Target, a Hyphomicrobiales protein annotated as a Tat (twin-arginine translocation) pathway signal sequence: MTTMINRRNFLSLAAAGAAAGMLGVTGFASISGAAEAGAFDRAAFDSALAAGGPVLIDISASWCSTCKAQGAAVAKLVKEPEYAGYTIFVVDYDTQKDIMREFGAQQRSTLIVFKGGAEAGRIVGDTRMDSIETLLAKGV

Starting binder, a nanobody (VHH): EVQLVESGGGLVQPGRSLTLSCAASGFSISSYDVGWYRQAPGKQRELVAAISGGITYYADSVKGRFTISRDNAKNSIYLQMNSLRPEDTALYYCAAFGLFDRDDYWGQGTQVTVSS

In silico complex, binder last:
Amino acid sequence: MTTMINRRNFLSLAAAGAAAGMLGVTGFASISGAAEAGAFDRAAFDSALAAGGPVLIDISASWCSTCKAQGAAVAKLVKEPEYAGYTIFVVDYDTQKDIMREFGAQQRSTLIVFKGGAEAGRIVGDTRMDSIETLLAKGV
Amino acid sequence: EVQLVESGGGLVQPGRSLTLSCAASGFSISSYDVGWYRQAPGKQRELVAAISGGITYYADSVKGRFTISRDNAKNSIYLQMNSLRPEDTALYYCAAFGLFDRDDYWGQGTQVTVSS
Repeated sequence: MTTMINRRNFLSLAAAGAAAGMLGVTGFASISGAAEAGAFDRAAFDSALAAGGPVLIDISASWCSTCKAQGAAVAKLVKEPEYAGYTIFVVDYDTQKDIMREFGAQQRSTLIVFKGGAEAGRIVGDTRMDSIETLLAKGV
Repeated sequence: EVQLVESGGGLVQPGRSLTLSCAASGFSISSYDVGWYRQAPGKQRELVAAISGGITYYADSVKGRFTISRDNAKNSIYLQMNSLRPEDTALYYCAAFGLFDRDDYWGQGTQVTVSS
């Protein structure tokens, strides 16, 4: 089930988040920041969308050569200041088929960009740097 | 016609070995990532082993016991299964994974049963 961030949940999260802040807990919940890819987690993904920064979903298998090439390109691009605000989540092709269905993805090597809580674009199987940068640009 | 045909399955006792073979026809495996998956009754299909870009990958449950290999000249993929356990009982599938818009191909499966 894809969780859509709506205005009511966003406003509630913002109000509560402002008062409690991630600064107030000893086990700070790290929001995956610039250039850091993390395993998909529903709560972290919902929080990243609510925060309003660009989000990338990377549907990948650890054995997939195309996926590795895409990951290397993304890792290089997010070092640039323009893309440094991306939060990146990796969805495992082999073990997270239910999450893939939520994103409407049928294949590994799928990159999906979100802007403002909504999907802004996706590519499948393309490893070219210029194509991946064009996709990332849609989130900023 | 594209086909992947598995062979080599059977009934074996725990601790024994089997070699699974997968013969591809209608396409060349040399341009594909390849793998073996298995499905036990009532379970989801799971990765056993894969080869991508000359690098091998293994599920944790089979590391050190199973070895995947490929022979591009024979258009074939192999799984050497040593030290078999009852938990390895499953239908084993060969797969070839396409890039971009190319399809993935799957075999029909070969049964491996490990029991005394």

The site on the target is made mostly of loop residues: Ser62, Trp63, Cys64, Tyr93, Asp94, Gln107, Arg108 and Gly125. Helical Ser65 and Thr66 and strand residues Ser109 and Val124 complete it. Numbering runs sequentially along each chain and follows no antibody scheme. All structures and effects on binding are computed, not measured. Each variant is made from, and compared with, the best design so far, called the incumbent.

If we change alanine 50 to phenylalanine and isoleucine 55 to tyrosine, should we expect a better binder? Both lie in CDR2, where Ala50 rests against target Trp63 and Ile55 makes no lasting contact.

Result: No, expect a decline. The variant has no reliable placement on the target. A phenyl ring may crowd Trp63 where a methyl group fits, though either change could be responsible.

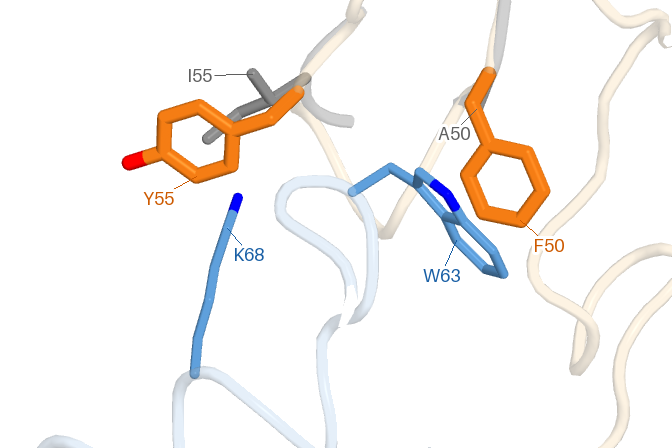
Alanine 50 to phenylalanine and isoleucine 55 to tyrosine, overlaid on the earlier pose, with old side chains gray, new ones orange, and target Trp63 and Lys68 blue. The close-ups each come from a single predicted structure, whose polar contacts are dashed; the text counts only contacts that most of the models share.

Does changing aspartate 33 to serine give better predicted affinity than the incumbent has? This CDR1 residue lies against target Trp63 and hydrogen-bonds to the side chain and backbone of target Ser65.

Result: No, predicted affinity is poorer, and the binding geometry becomes uncertain. Serine is shorter and uncharged, so it probably cannot replace the carboxylate as a hydrogen-bond acceptor.

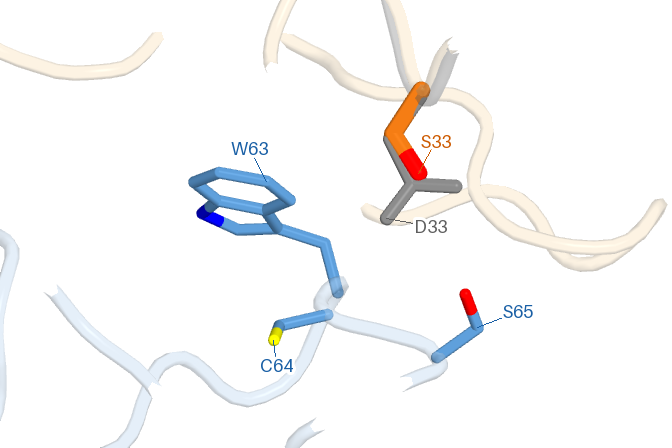
Aspartate 33 to serine, overlaid on the earlier pose, with target Trp63, Cys64 and Ser65.

Is it true that changing phenylalanine 97 to leucine would leave binding unaffected? The ring, in CDR3, presses against target Trp63 and Arg108.

Result: No, predicted binding rises sharply, and this variant becomes the incumbent. Leu97 still touches Trp63, and its backbone hydrogen-bonds to Arg108. That arginine switches its salt bridge from binder Asp104 to binder Asp33 and gains contact with binder Leu99, while the backbone of binder Phe100 bonds to target Gln107. The smaller side chain may let Arg108 settle between CDR1 and CDR3.

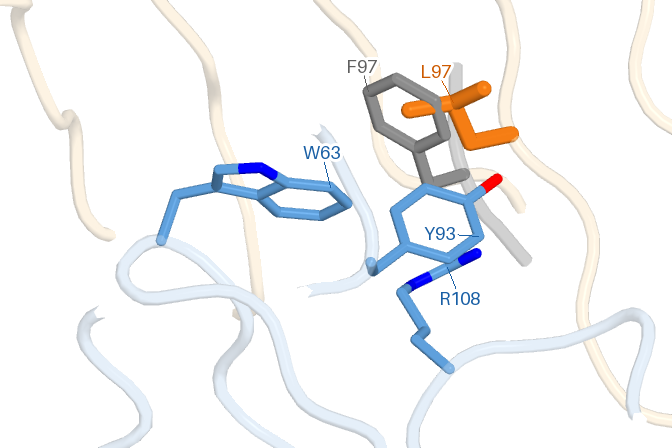
Phenylalanine 97 to leucine, with target Trp63, Tyr93 and Arg108.

Would you keep or drop a variant changing serine 52 to tyrosine and glycine 53 to glutamate? In CDR2, Ser52 nestles against target Trp63 and Cys64 and hydrogen-bonds to target Ser65, which Gly53 only grazes.

Result: Drop it; predicted binding suffers badly. No convincing complex emerges. Two large side chains probably overfill a close-fitting spot, although their effects cannot be separated.

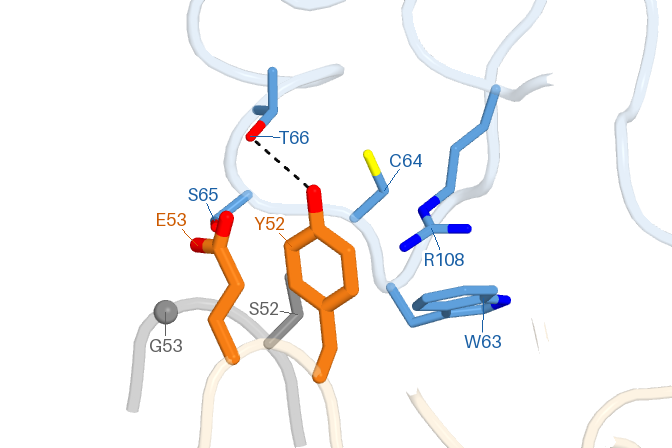
Serine 52 to tyrosine and glycine 53 to glutamate, with target Trp63, Cys64, Ser65, Thr66 and Arg108.

Should we expect improvement from changing serine 31 to glycine? This CDR1 residue has no persistent contact with the target.

Result: No, expect no meaningful change, so the incumbent stays. Gly31 makes no contact either, which suggests that the serine side chain adds little to the interface.

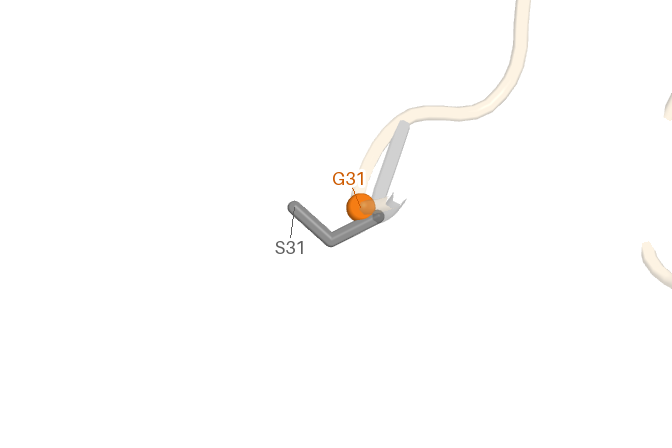
Serine 31 to glycine, with no target residue near enough to draw.

Does changing serine 52 to threonine improve predicted affinity? The binder's serine touches target Trp63 and Cys64 and bonds to both the backbone and side chain of target Ser65.

Result: No, predicted affinity is far poorer, and the variant cannot be placed with confidence. Threonine keeps the hydroxyl but adds a methyl branch, so even this much extra bulk seems too much here.

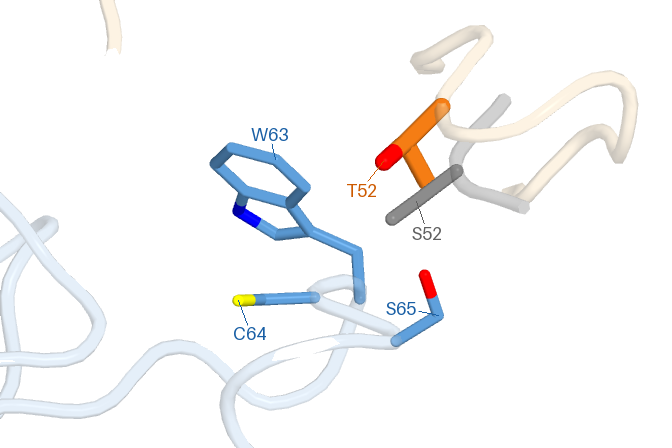
Serine 52 to threonine, with target Trp63, Cys64 and Ser65.

Would binding be unaffected by changing leucine 97 to isoleucine and phenylalanine 100 to glycine? In CDR3, Leu97 touches target Trp63 and Phe100 touches target Gly125, while their backbones bond to target Arg108 and Gln107 respectively.

Result: No, binding is predicted to rise, and both changes pass into the new incumbent. The backbone bonds survive, and Ile97 now fits against target Tyr93 and Arg108 as well as Trp63. Gly100 gives up the Gly125 contact. Isoleucine's shape may fill the space better, and glycine may ease the loop's turn, but neither can take sole credit.

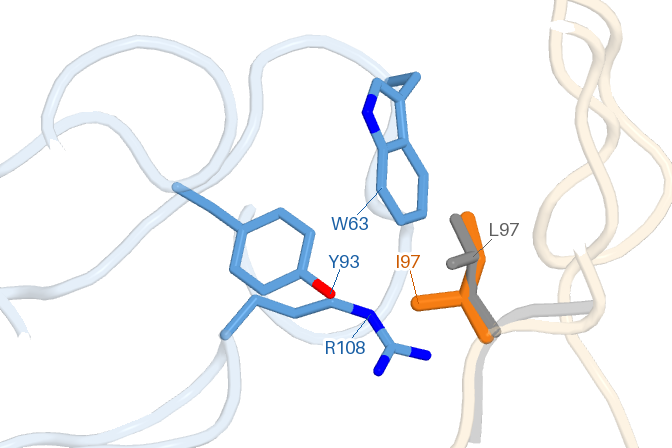
Leucine 97 to isoleucine, with target Trp63, Tyr93 and Arg108.

Is a variant changing leucine 99 to isoleucine and aspartate 104 to phenylalanine one to keep or drop? In CDR3, Leu99 lies against target Thr66, Gln107, Arg108 and Gly125, and Asp104 hydrogen-bonds to target Tyr93.

Result: Drop it; modelled binding is far weaker, with no trustworthy pose. Phenylalanine cannot supply aspartate's hydrogen bond, and isoleucine reshapes a broad contact, so both changes may contribute.

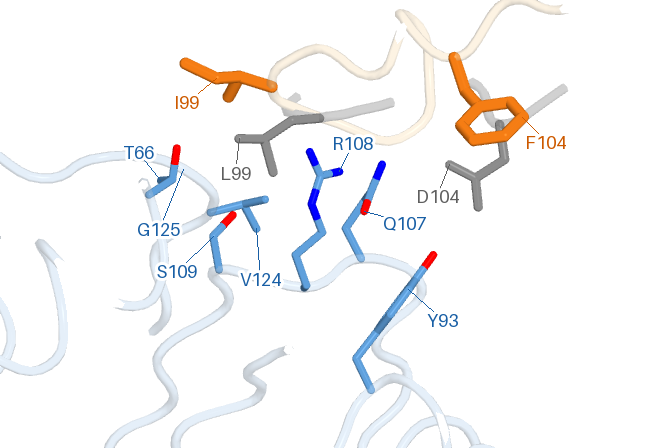
Leucine 99 to isoleucine and aspartate 104 to phenylalanine, with target residues including Thr66, Tyr93, Arg108 and Gly125.

If we change only leucine 99 to isoleucine, should the binder improve? The leucine spans target Thr66, Gln107, Arg108 and Gly125.

Result: No, expect a decline. Ile99 retains Arg108 and Gly125 but loses Thr66 and Gln107, probably because branching next to the backbone suits this patch less well. The loss is milder than in the preceding pair, suggesting that the change at binder position 104 does harm there too.

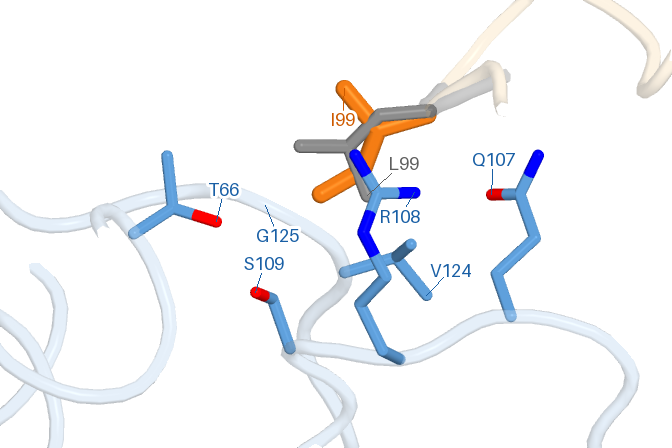
Leucine 99 to isoleucine, with target residues including Thr66, Gln107, Arg108 and Gly125.

Does changing aspartate 101 to glycine give better predicted affinity? Although it sits in CDR3, Asp101 does not steadily touch the target.

Result: No, predicted affinity is about equal, and the change is not carried forward. Gly101 also stays clear of the target. Binder Ser52 gains a hydrogen bond to the backbone of target Trp63, without evident benefit.

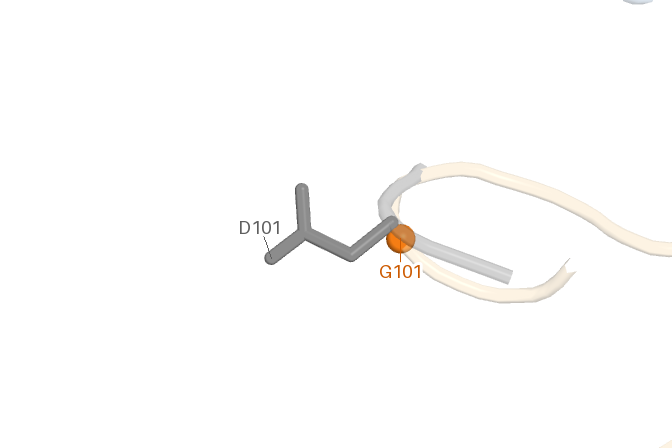
Aspartate 101 to glycine, with no target residue close enough to show.

Is it true that changing aspartate 33 to glutamate would leave binding as it is? In the incumbent, Asp33 touches target Trp63 and forms a salt bridge with target Arg108.

Result: No, predicted binding drops steeply, and no dependable pose remains. The charge is unchanged, so the likely problem is length: an extra methylene may push the carboxylate out of position.

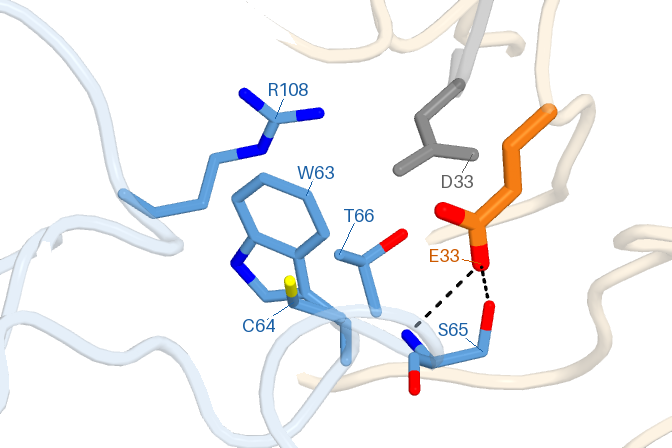
Aspartate 33 to glutamate, with target residues including Trp63, Ser65 and Arg108.

Would you keep or drop the change of leucine 99 to phenylalanine? Binder Leu99 contacts target Thr66, Gln107, Arg108 and Gly125.

Result: Drop it; computed binding suffers greatly. Phe99 reaches target Arg108, Ser109 and Gly125 but misses Thr66 and Gln107, and binder Arg102 loses its backbone bond to Gln107. The rigid ring may displace the loop, so hydrophobicity alone appears insufficient.

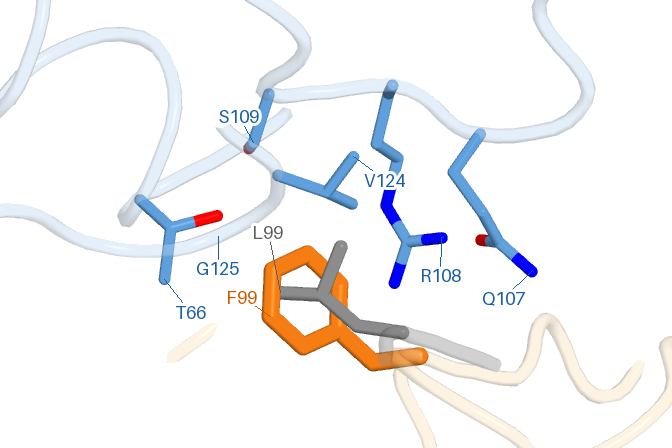
Leucine 99 to phenylalanine, with target residues including Thr66, Gln107, Arg108, Ser109 and Gly125.

Should we expect a gain from changing isoleucine 97 to leucine and arginine 102 to lysine? In CDR3, Ile97 meets target Trp63, Tyr93 and Arg108, and Arg102 bonds through its backbone to target Gln107.

Result: No, expect little difference; the incumbent stands. Leu97 packs only against Trp63, but both positions keep their backbone bonds, to Arg108 and Gln107. Each change preserves chemical character, which may explain the tolerance. It also cautions against crediting the earlier paired gain to isoleucine alone.

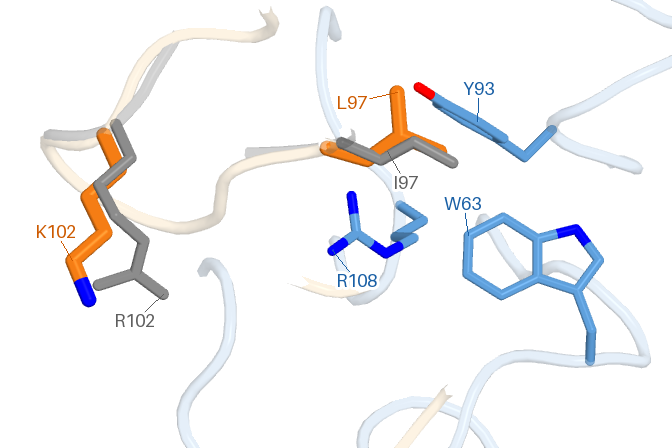
Isoleucine 97 to leucine and arginine 102 to lysine, with target Trp63, Tyr93 and Arg108.

Is predicted affinity better after changing aspartate 33 to glutamate and serine 52 to phenylalanine? Both binder residues touch target Trp63; Asp33 also pairs with target Arg108, and Ser52 bonds to target Ser65.

Result: No, predicted affinity is much poorer, and the complex is left ill defined. Glutamate is already damaging alone, and phenylalanine probably adds crowding while removing a useful hydroxyl.

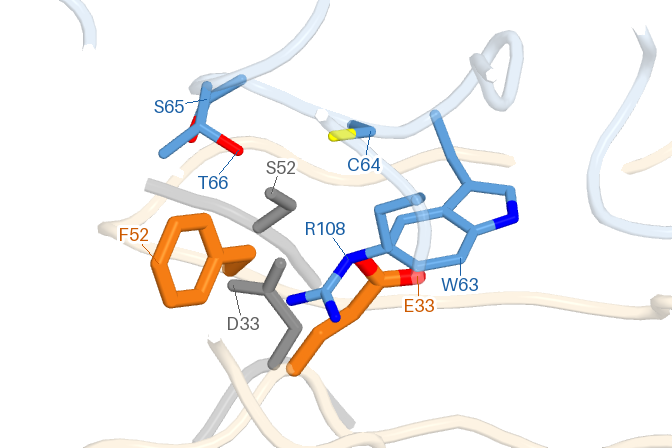
Aspartate 33 to glutamate and serine 52 to phenylalanine, overlaid on the earlier pose, with target residues including Trp63, Ser65 and Arg108.

Would changing leucine 99 to aspartate and arginine 102 to alanine leave binding unaffected? Binder Leu99 covers target Thr66, Gln107, Arg108 and Gly125, and the backbone of binder Arg102 bonds to Gln107.

Result: No, binding is predicted to fall a long way. Asp99 makes a salt bridge with Arg108 and a hydrogen bond to target Ser109, Ala102 keeps its backbone bond, and binder Asp104 gains a bond to Gln107. However, binder Ile97 and Gly100 lose their backbone bonds to Arg108 and Gln107. The new polar contacts apparently cannot repay the lost packing and backbone bonding, though either change may be at fault.

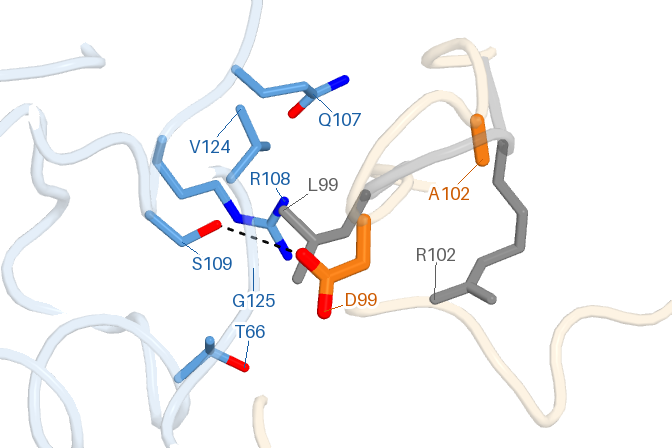
Leucine 99 to aspartate and arginine 102 to alanine, with target residues including Gln107, Arg108 and Ser109.

Would you keep or drop a variant changing aspartate 33 to serine and glycine 100 to glutamine? Binder Asp33 engages target Trp63 and Arg108, and the backbone of binder Gly100 bonds to target Gln107.

Result: Drop it; expected binding is far worse, with no clear docking arrangement. Losing the salt bridge is a plausible cause, and serine also fares poorly in the starting design. Glutamine's share is unknown.

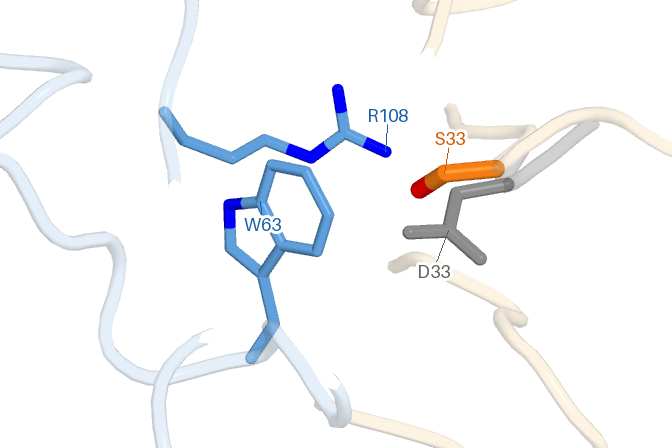
Aspartate 33 to serine, overlaid on the earlier pose, with target Trp63 and Arg108.

If we change arginine 102 to serine, should we expect improvement? This binder residue's contact is a backbone hydrogen bond to target Gln107.

Result: No, expect a large decline. Ser102 keeps that bond, but binder Tyr37 stops packing against target Asp94, binder Tyr57 loses a hydrogen bond to target Ser62, and binder Ile97 loses its backbone bond to target Arg108. Local contacts do not explain this; the long, positive side chain may help hold CDR3 in shape.

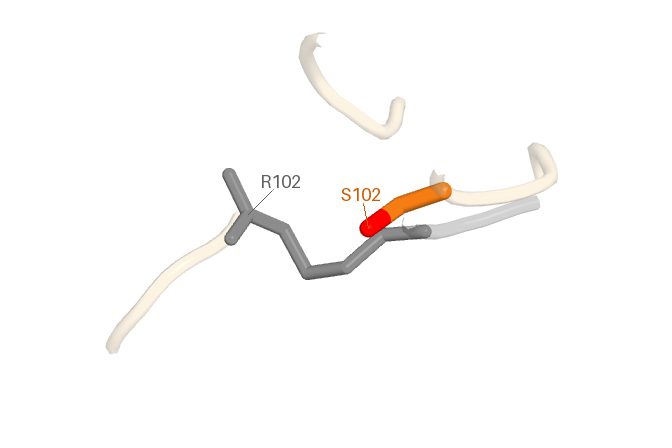
Arginine 102 to serine, with no target residue within drawing range.

Does changing threonine 56 to proline give better predicted affinity than the incumbent has? Thr56 lies in CDR2 and has no stable contact with the target.

Result: Yes, predicted affinity is better, making this the incumbent. Pro56 has no stable contact either, and neighbouring Tyr57 loses its hydrogen bond to target Ser62, so the contacts do not explain the gain. Proline restricts the backbone and may steady CDR2 in a suitable shape.

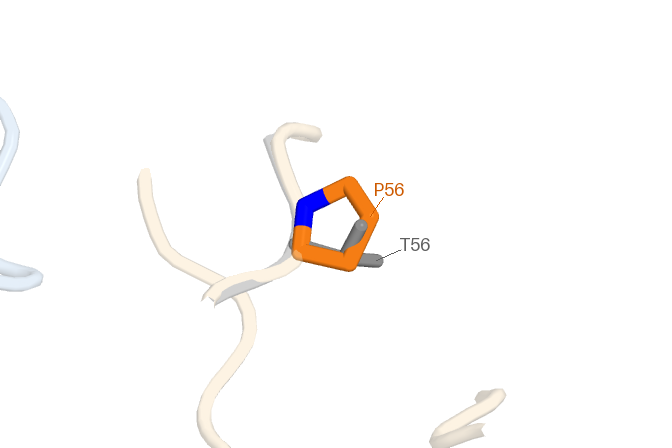
Threonine 56 to proline, with no target residue near enough to appear.

The best design overall changes threonine 56 to proline, phenylalanine 97 to isoleucine and phenylalanine 100 to glycine. It is predicted to bind far better than the start, with a confidently modelled interface.

Its sequence: EVQLVESGGGLVQPGRSLTLSCAASGFSISSYDVGWYRQAPGKQRELVAAISGGIPYYADSVKGRFTISRDNAKNSIYLQMNSLRPEDTALYYCAAIGLGDRDDYWGQGTQVTVSS

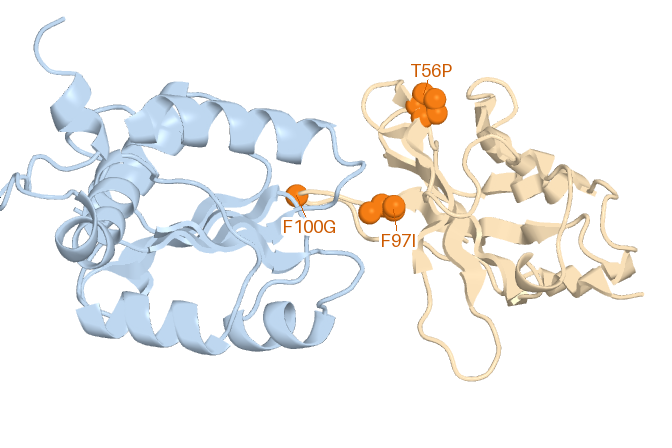
The whole final complex, with the target pale blue, the binder pale orange, and side chains that differ from the start as orange spheres.

The predictions favor a binder that surrounds target Trp63 and holds target Arg108. Binder Asp33, Leu47, Ala50, Ser52, Tyr57 and Ile97 gather around the tryptophan, while Asp33 and the backbones of Ile97 and Gly98 secure the arginine. The backbones of binder Gly100 and Arg102 bond to target Gln107, and binder Tyr37 and Asp104 bond to target Asp94 and Tyr93 respectively.

On the binder, the favored side chains are aspartate at 33 for its charge and reach, a small serine at 52, and leucine at 99 for its shape. Position 97 prefers leucine or isoleucine to phenylalanine. Position 102 appears to need a long, positive side chain, proline helps at 56, and glycine at 100 does well alongside Ile97. Positions 31 and 101 accept glycine without benefit.

The predictions argue against added bulk at binder positions 52 and 99, against shortening 102 and, less certainly, against aromatic rings at 50 and 104. Even conservative changes can be costly: glutamate at 33, threonine at 52 and isoleucine at 99 each weaken predicted binding.